Nanobody edits against Integrator complex subunit 4

The target is Integrator complex subunit 4 from Panpulmonata, possibly a single domain of it. Integrator is best known for processing small nuclear RNAs.

The site mixes helices and loops. On the target, L102 and P104 offer a hydrophobic patch, with Q109 nearby. A helix carrying K136, T137, Q140 and M141 runs into a loop at F142, S143 and P144, while C177, C181 and Q184 lie on another helix. All structures and binding effects here are model predictions, and none is an experimental finding.

Target sequence: MAAKLKKRALAEFSYVVTEEPPQPVKKLRLIHQATPPVISLNLSSSNSPQETIFLLCKLEESMPIDKEGAEGIYNELVEHLIGERDSIVRCKIISLFARLALVPGFNTQLLADDLLNRLNSETSHKVLSQMLVSAKTVSQMFSPSSPYIQRFMRAAFKNVSNSDHQVRKSCLQLIGCLASCEQQRKDTPASPDWPVSIQEVLTRYISDEDPRVRCSAFEAMACII

The starting binder is a nanobody of 119 residues: QVQLVESGGGLVQAGGSLRLSCAASGSISMSNPMGWYRQAPGKQRELVATILRGGHIIYADSVKGRFTISRDNAKNTVYLQMNSLKPEDTAVYYCRHEHNDGESNYDYWGQGTQVTVSS

The predicted pose of the binder on its target:
């Protein structure tokens, strides 16, 4: 019963709505305000986490959007997060941030700054783990020489000793991704000053109590080569 | 600076296949994101598939299982294999290379190649 209901819920959340063209006639003039019909799914009108998730899935399905639409969606998502207590809803919103970074012209630096700030204050292990997953995707959009590579690495080091195995795993995956950027910079002037050896940090987690964390530590070590 | 040249578009019947190529030249780093976007008449330009730094691939839901993006770093070329084509795949397909140094985001676009899928 539960597994069957879970599959149905997942199918509904992944459903791609093939609605009529959202704005067939007035797209050019409405692009700067083109998101009101889509964004006006009005997350604030939701009465339950399940309804909010449904609205977020419909918003996700209504992509693609232009830069201005992505900015509008981002602002609505950030506003909703202020009062949202449900960790599943918060995780979904954080995952959508990575989707927005794929929109041409979207301000990826703003998103990276936002994620870095949220990583400092998040108390839910589930949400923190999702923030680290989204941070990995966003970090992959920056050049290896970007200052954001080091900023994300510092955030990962701060969280890698977390008591929750999913957080440790997500941190190690992020560290591995970021460490490969350091290898690509070997032919440049002196590398950024990483806090402590990356190899020393990863070595601590090869013996982690959780096998998934051990696997992620090994995979991250392979990225250093 | 960066130049992107798409090729491989054309007319094909529904159910058919096409392979797009995007050859990049100039000051390019194949470690930066590179991928495909498409724009049908009267619609917004949308993601089709992209390869991020580290090889992470993202597909639009509408093309998962039918399209495959790949990269040949030695040739500075990205490919889009499009199978089981549908009329709704009809669009101009653009190659995109993104360079983000942390202060600015530079988008480079090809001129596009037309893909037309007929019944």
């Amino acid at each position: 019963m539960a597994a069957k209901l879970k599959k149905r819920a997942l199918a509904e959340f992944s459903y791609v709505v093939t609605e009529e063209p959202p704005q067939p006639v007035k797209k050019l003039r409405l692009i700067h305000q083109a998101t009101p019909p889509v964004i006006s799914l009005n997350l604030s009108s939701s009465n339950s986490p399940q309804e909010t998730i449904f609205l977020l899935c419909k918003l996700e399905e209504s992509m693609p959007i232009d830069k201005e639409g992505a900015e509008g969606i981002y602002n609505e998502l950030v506003e909703h997060l202020i009062g949202e207590r449900d960790s599943i809803v918060r995780c979904k919103i954080i995952s959508l941030f990575a989707r927005l970074a794929l929109v041409p012209g979207f301000n990826t630096q703003l998103l990276a700054d936002d994620l870095l700030n949220r990583l400092n204050s998040e108390t839910s292990h589930k949400v923190l783990s999702q923030m680290l997953v989204s941070a990995k995707t966003v970090s992959q959009m920056f050049s290896p020489s970007s200052p954001y590579i080091q900023r994300f690495m510092r955030a990962a080091f701060k969280n890698v000793s977390n008591s929750d195995h999913q957080v440790r795993k997500s941190c190690l995956q992020l560290i591995g991704c970021l460490a490969s950027c350091e290898q690509q910079r070997k032919d440049t002037p002196a590398s950024p000053d990483w806090p402590v050896s990356i190899q020393e940090v990863l070595t601590r987690y090869i013996s982690d109590e959780d096998p998934r964390v051990r696997c992620s530590a090994f995979e991250a070590m392979a990225c250093i080569i | 600076q960066v130049q992107l040249v798409e090729s491989g578009g054309g007319l094909v019947q529904a159910g058919g296949s096409l392979r797009l190529s995007c050859a990049a030249s100039g000051s390019i780093s194949m470690s930066n994101p590179m991928g495909w976007y498409r724009q049908a008449p009267g619609k917004q330009r949308e993601l089709v598939a992209t390869i991020l730094r580290g090889g992470h691939i993202i597909y639009a839901d509408s093309v998962k299982g039918r399209f495959t993006i790949s990269r040949d770093n030695a040739k500075n070329t990205v490919y889009l294999q499009m199978n089981s084509l549908k009329p709704e795949d009809t669009a101009v397909y653009y190659c995109r290379h993104e360079h983000n140094d942390g202060e600015s985001n530079y988008d480079y676009w090809g001129q596009g190649t037309q893909v037309t899928v007929s019944s």

Positions run sequentially along each chain, without an antibody numbering scheme. Each mutant is compared with the parent, meaning the best design so far.

We begin with R to N at position 96 in the binder's CDR3. The arginine hydrogen-bonds to the backbone of target L102 and packs against target P104. My read on this edit is a probable loss in predicted affinity. Asparagine only grazes P104 and loses the hydrogen bond, presumably because it is too short to reach. The binder shifts, and its E98 finds the backbone of target G105, apparently without making up the difference. We keep arginine.

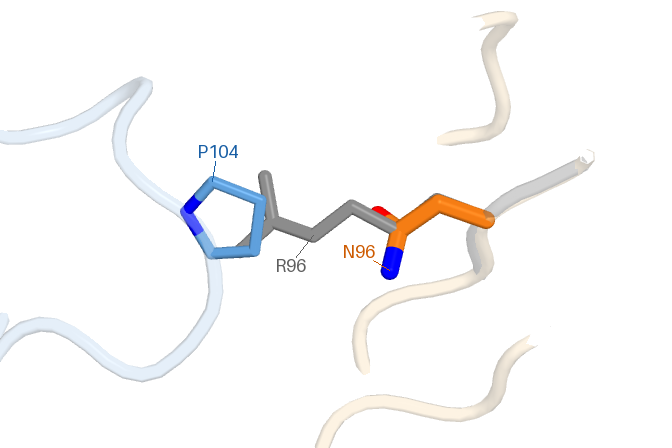
R to N at position 96 beside target P104, with the old binder laid onto the new pose, the old side chain gray, the new one orange and target residues blue. Only one of the repeated predictions is pictured each time, with dashes for its possible hydrogen bonds; only those that persist from model to model count as bonds in the text.

Next is E to D at position 103 in CDR3, where the glutamate just brushes target Q109. Incorporating aspartate is predicted to reduce affinity sharply, and the mutant has no reliable pose. The charge is unchanged and the original contact marginal, so the contacts don't explain this. Glutamate stays.

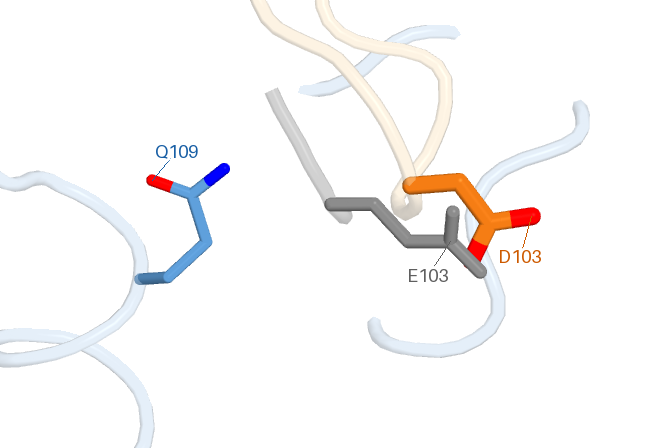
E to D at position 103 near target Q109, with the mutant laid onto the parent's pose.

In CDR2 we try L to M at position 52. The leucine rests against target Q140 and M141. The modelled interaction suffers badly. Methionine keeps both contacts and adds target L102, but the binder moves. I suspect the compact, branched leucine seats this loop better than a longer, flexible chain can. The parent stands.

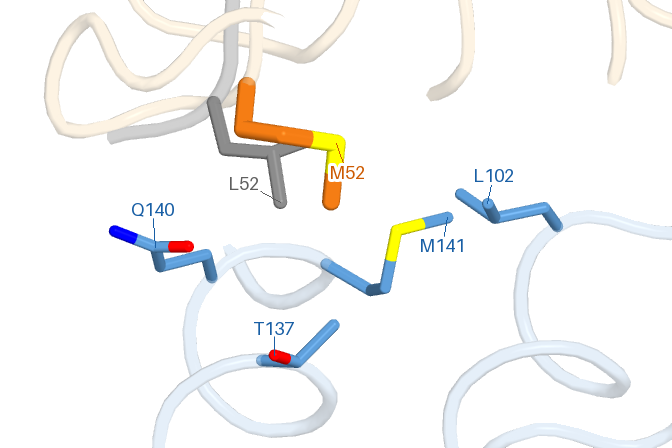
L to M at position 52 among target L102, T137, Q140 and M141.

The next mutant has P to R at position 33 in CDR1, where proline packs against target M141. I read this as a large loss in predicted affinity, with no dependable placement of the binder. A long, charged side chain is probably a poor partner for methionine, and the loop also gives up proline's rigidity. We retain proline.

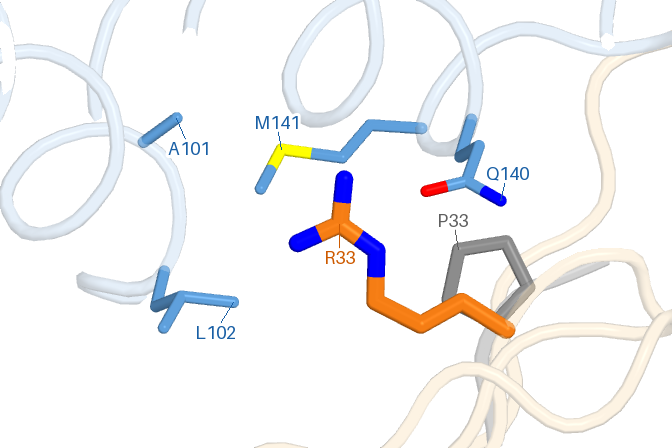
P to R at position 33 near target A101, L102, Q140 and M141, with the mutant laid onto the parent's pose.

Now take G to L at position 54 in CDR2. The glycine makes only glancing contact with target Q140. Putting leucine here is expected to cut affinity steeply, and no convincing complex emerges. There may be little room for a side chain, or the turn may need backbone angles that glycine adopts most easily. Glycine remains.

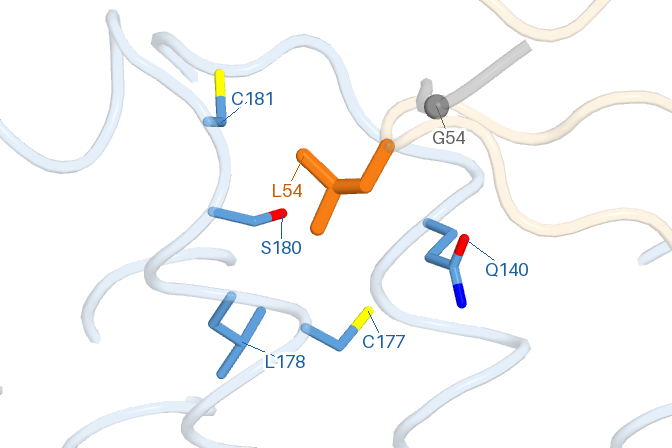
G to L at position 54 near target Q140, C177, L178, S180 and C181.

Back in CDR3 comes S to T at position 104, where the binder's serine lightly touches target Q109. The predicted interaction benefits. Threonine touches Q109 just as lightly, and although the pose shifts, no new contact accounts for the gain. Its branched side chain might steady the loop, but that is a guess. This mutant becomes the parent.

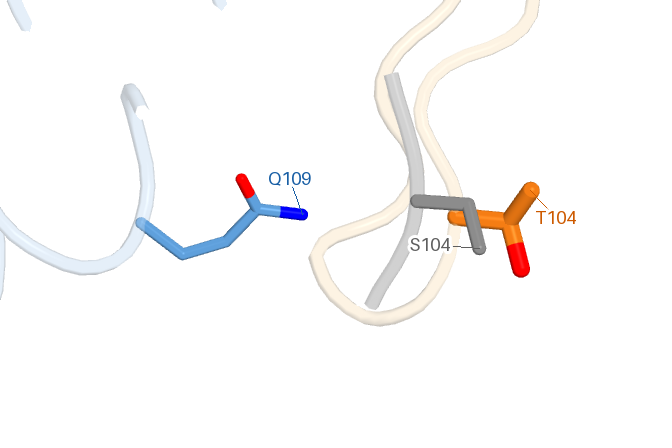
S to T at position 104 beside target Q109.

Also in CDR3, we try N to H at position 100. The asparagine hydrogen-bonds to target Q109, packs against F142 and uses its backbone to bond with S143. My read is a large drop in computed affinity. In a shifted pose, histidine packs against target T108, M141 and F142 and keeps the backbone pairing with S143, but loses the Q109 bond and the other bond to S143. The small amide likely fits a polar arrangement that a ring cannot reproduce. We keep asparagine.

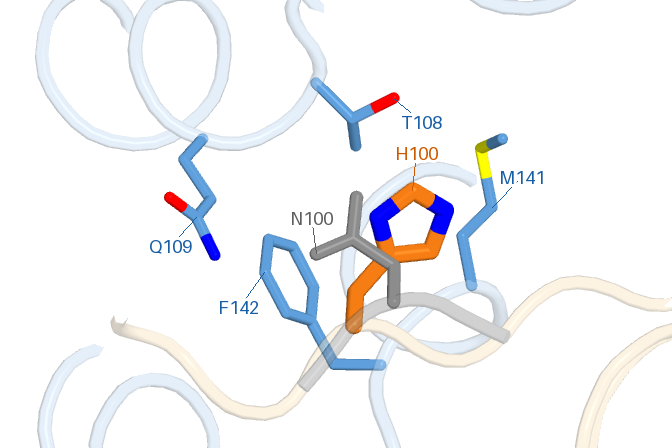
N to H at position 100 among target T108, Q109, M141 and F142.

We return to the CDR2 glycine that skims target Q140, with G to N at position 54. Incorporating asparagine is predicted to reduce affinity greatly. It does form hydrogen bonds, to target Q140, S180 and the backbone of C177. But the binder moves, its R53 loses backbone pairing with Q140, and its H56 comes off that same residue. With leucine and asparagine both faring poorly, I infer that the loop sits best without a side chain here. The parent is unchanged.

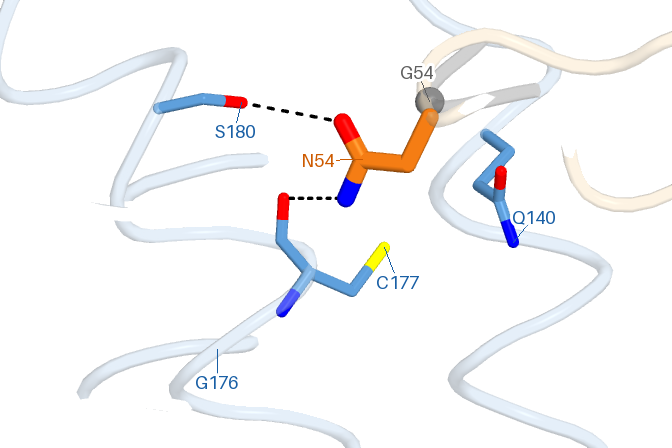
G to N at position 54 among target Q140, G176, C177 and S180.

Further along CDR2 is I to T at position 58, where isoleucine packs against target L102. The modelled interaction suffers heavily. Threonine still reaches L102, but the pose changes, and binder R53 and H56 again lose those contacts with target Q140, even as binder G54 gains one. A smaller, more polar residue probably makes a poorer support against leucine. Isoleucine stays.

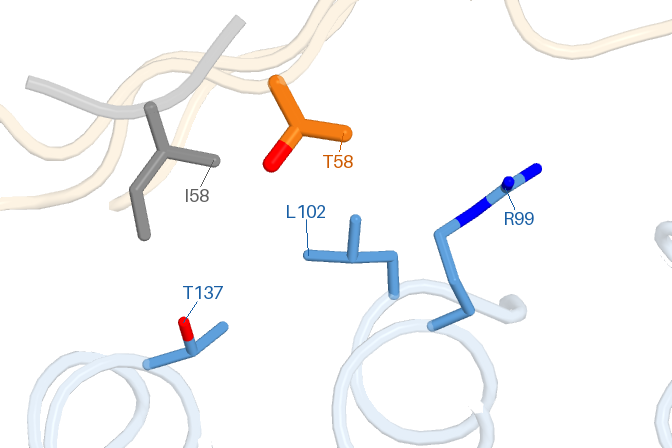
I to T at position 58 near target R99, L102 and T137.

Then comes N to Y at position 100, replacing the CDR3 asparagine that engages target Q109, F142 and S143. I read this as a major loss in predicted affinity, and the binder finds no trustworthy pose. Taken with histidine, it suggests that an aromatic ring is too bulky or the wrong shape for this spot. Asparagine is retained.

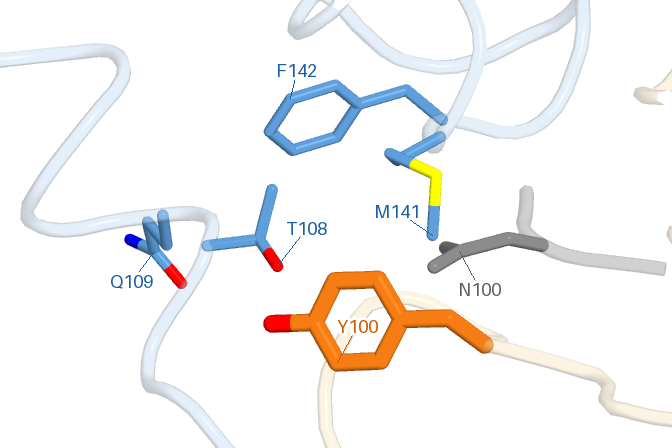
N to Y at position 100 near target T108, Q109, M141 and F142.

The next edit is L to F at position 52 in CDR2. In the current parent, this leucine lies against target Q140. Phenylalanine is expected to lower affinity substantially. The ring adds target T137, but binder R53 loses both its backbone pairing with Q140 and its packing against target P144. As with methionine, a bigger side chain seems to reach more surface while displacing the binder. We stay with leucine.

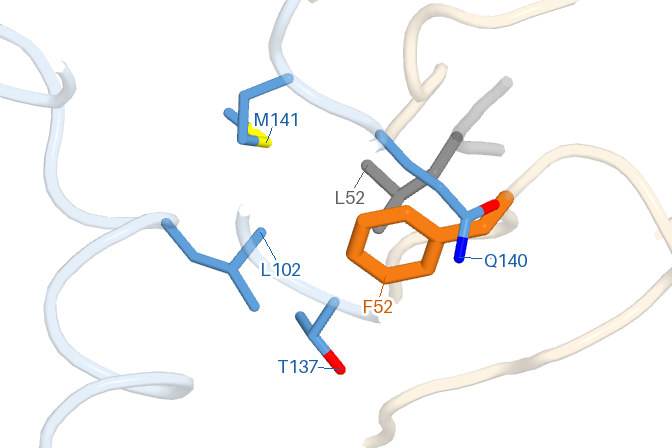
L to F at position 52 among target L102, T137, Q140 and M141.

Next door is R to T at position 53. The arginine hydrogen-bonds to the backbone of target S139, F142 and C177, pairs its own backbone with Q140, and packs against Q140, P144 and C181. The predicted interaction benefits. Threonine gives up the S139 and C177 bonds, but keeps the packing, the Q140 pairing and a bond to F142. It also bonds to the Q140 backbone and, through its own backbone, to target Q184, while binder S31 gains contacts with target P144 and Q184. A short hydroxyl side chain plausibly satisfies the exposed backbone while letting CDR1 settle closer. This is the new parent.

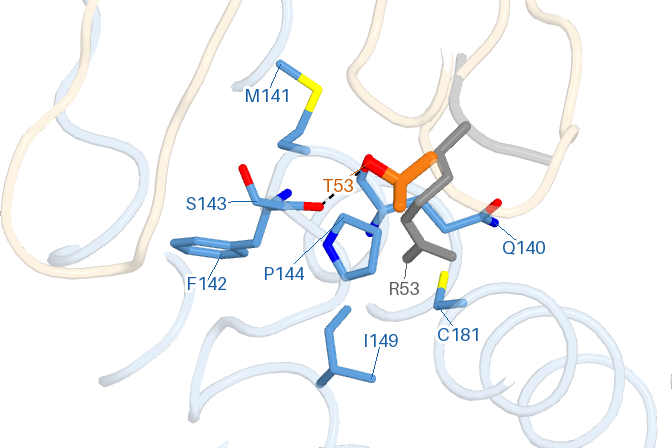
R to T at position 53 among target Q140, M141, F142, S143, P144, I149 and C181.

In CDR3 we try D to L at position 101. The aspartate sits at the fringe of target S143, S146 and P147. My read is a steep fall in predicted affinity, with no credible pose. Such faint contacts explain little, though leucine may be ill suited to these serines or may disturb the neighbouring binder N100. Aspartate stays.

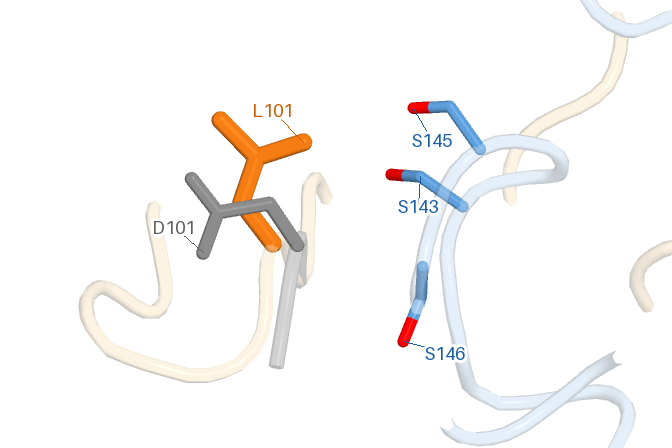
D to L at position 101 near target S143, S145 and S146, with the mutant laid onto the parent's pose.

In CDR1 the edit is N to D at position 32, whose asparagine hydrogen-bonds to target S143 and packs against it. Incorporating aspartate is predicted to leave affinity about the same. The hydrogen bond survives, though the packing goes. Either side chain can accept a bond from serine, which probably explains the tolerance. The edit is not carried forward.

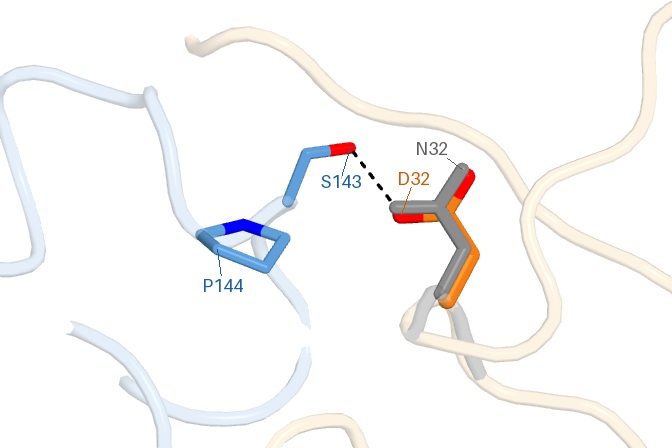
N to D at position 32 beside target S143 and P144.

We revisit L to M at position 52, now with binder T53 and T104 in place and the leucine against target T137 and Q140. The modelled interaction suffers, though less severely than before. Methionine trades T137 for M141, the pose shifts, and binder G54 and H56 lose their backbone bonds to target Q140. Leucine again seems better at positioning CDR2, and we keep it.

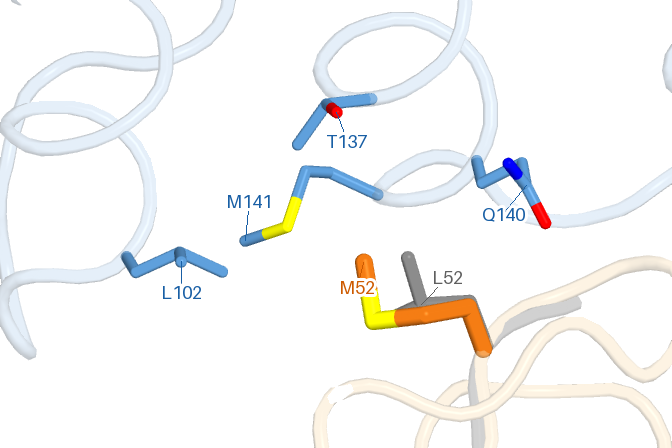
L to M at position 52 among target L102, T137, Q140 and M141, with the old binder laid onto the new pose.

Now consider H to S at position 56 in CDR2. The histidine packs against target K136, and its backbone hydrogen-bonds to target Q140. I read this as a probable gain in predicted affinity. Serine keeps the backbone bond and adds a side-chain bond to Q140. The K136 contact goes as the binder shifts, along with some packing elsewhere, including binder T53 against target C181. The small hydroxyl likely serves the glutamine better than the ring does. This mutant becomes the parent.

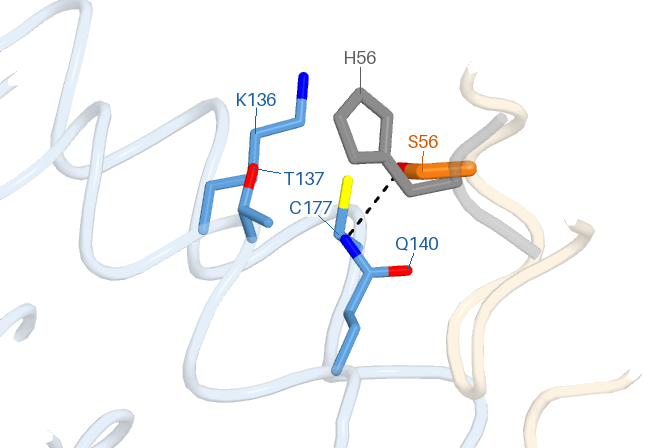
H to S at position 56 near target K136, T137, Q140 and C177.

Beside it we try G to N at position 55, where the glycine backbone hydrogen-bonds to target Q140. Incorporating asparagine is not expected to alter affinity appreciably. The pose shifts but the backbone bond persists, and the side chain adds no contact. This position seems more accommodating than 54, at least for asparagine. The parent stands.

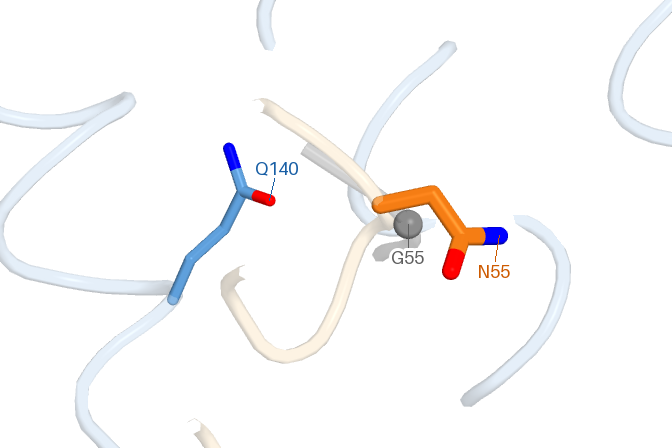
G to N at position 55 beside target Q140.

The best design overall carries S to T at position 104, R to T at position 53 and H to S at position 56. It is predicted to bind far better than the starting nanobody, and its modelled interface is a confident one.

Final sequence: QVQLVESGGGLVQAGGSLRLSCAASGSISMSNPMGWYRQAPGKQRELVATILTGGSIIYADSVKGRFTISRDNAKNTVYLQMNSLKPEDTAVYYCRHEHNDGETNYDYWGQGTQVTVSS

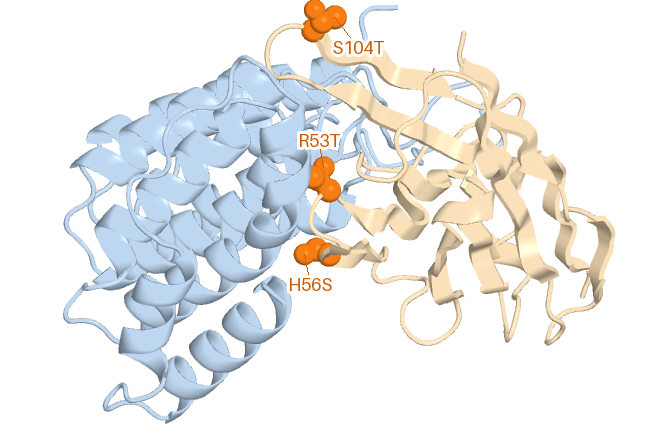
The whole final complex, with the target pale blue, the binder pale orange and the side chains that differ from the start as orange spheres.

The predictions favor a compact CDR2 wrapped around target Q140, with the backbones of binder positions 53 through 56 all bonding to it. That means small hydroxyl side chains at 53 and 56, glycine at 54, and leucine at 52 against target T137 and Q140. Position 55 accepts glycine or asparagine.

On the hydrophobic surfaces, they favor binder I58 against target L102, P33 against M141 and the long R96 against P104. Binder Y37 and W109, both in the framework, also cover P104, but neither is tested. At the target's F142 and S143 loop, the preference is for small polar residues: asparagine at binder position 100, which also reaches target Q109, and asparagine or aspartate at 32. In the rest of CDR3, binder D101, E103 and T104 are favored for reasons the contacts leave unclear.

The predictions argue against rings at 100, larger residues at 52, a side chain at 54, arginine at 33, leucine at 101 and shorter replacements at 58, 96 or 103. They also warn against judging an edit by its new contacts alone, since several mutants touch more of the target yet loosen the modelled hold of CDR2 on Q140.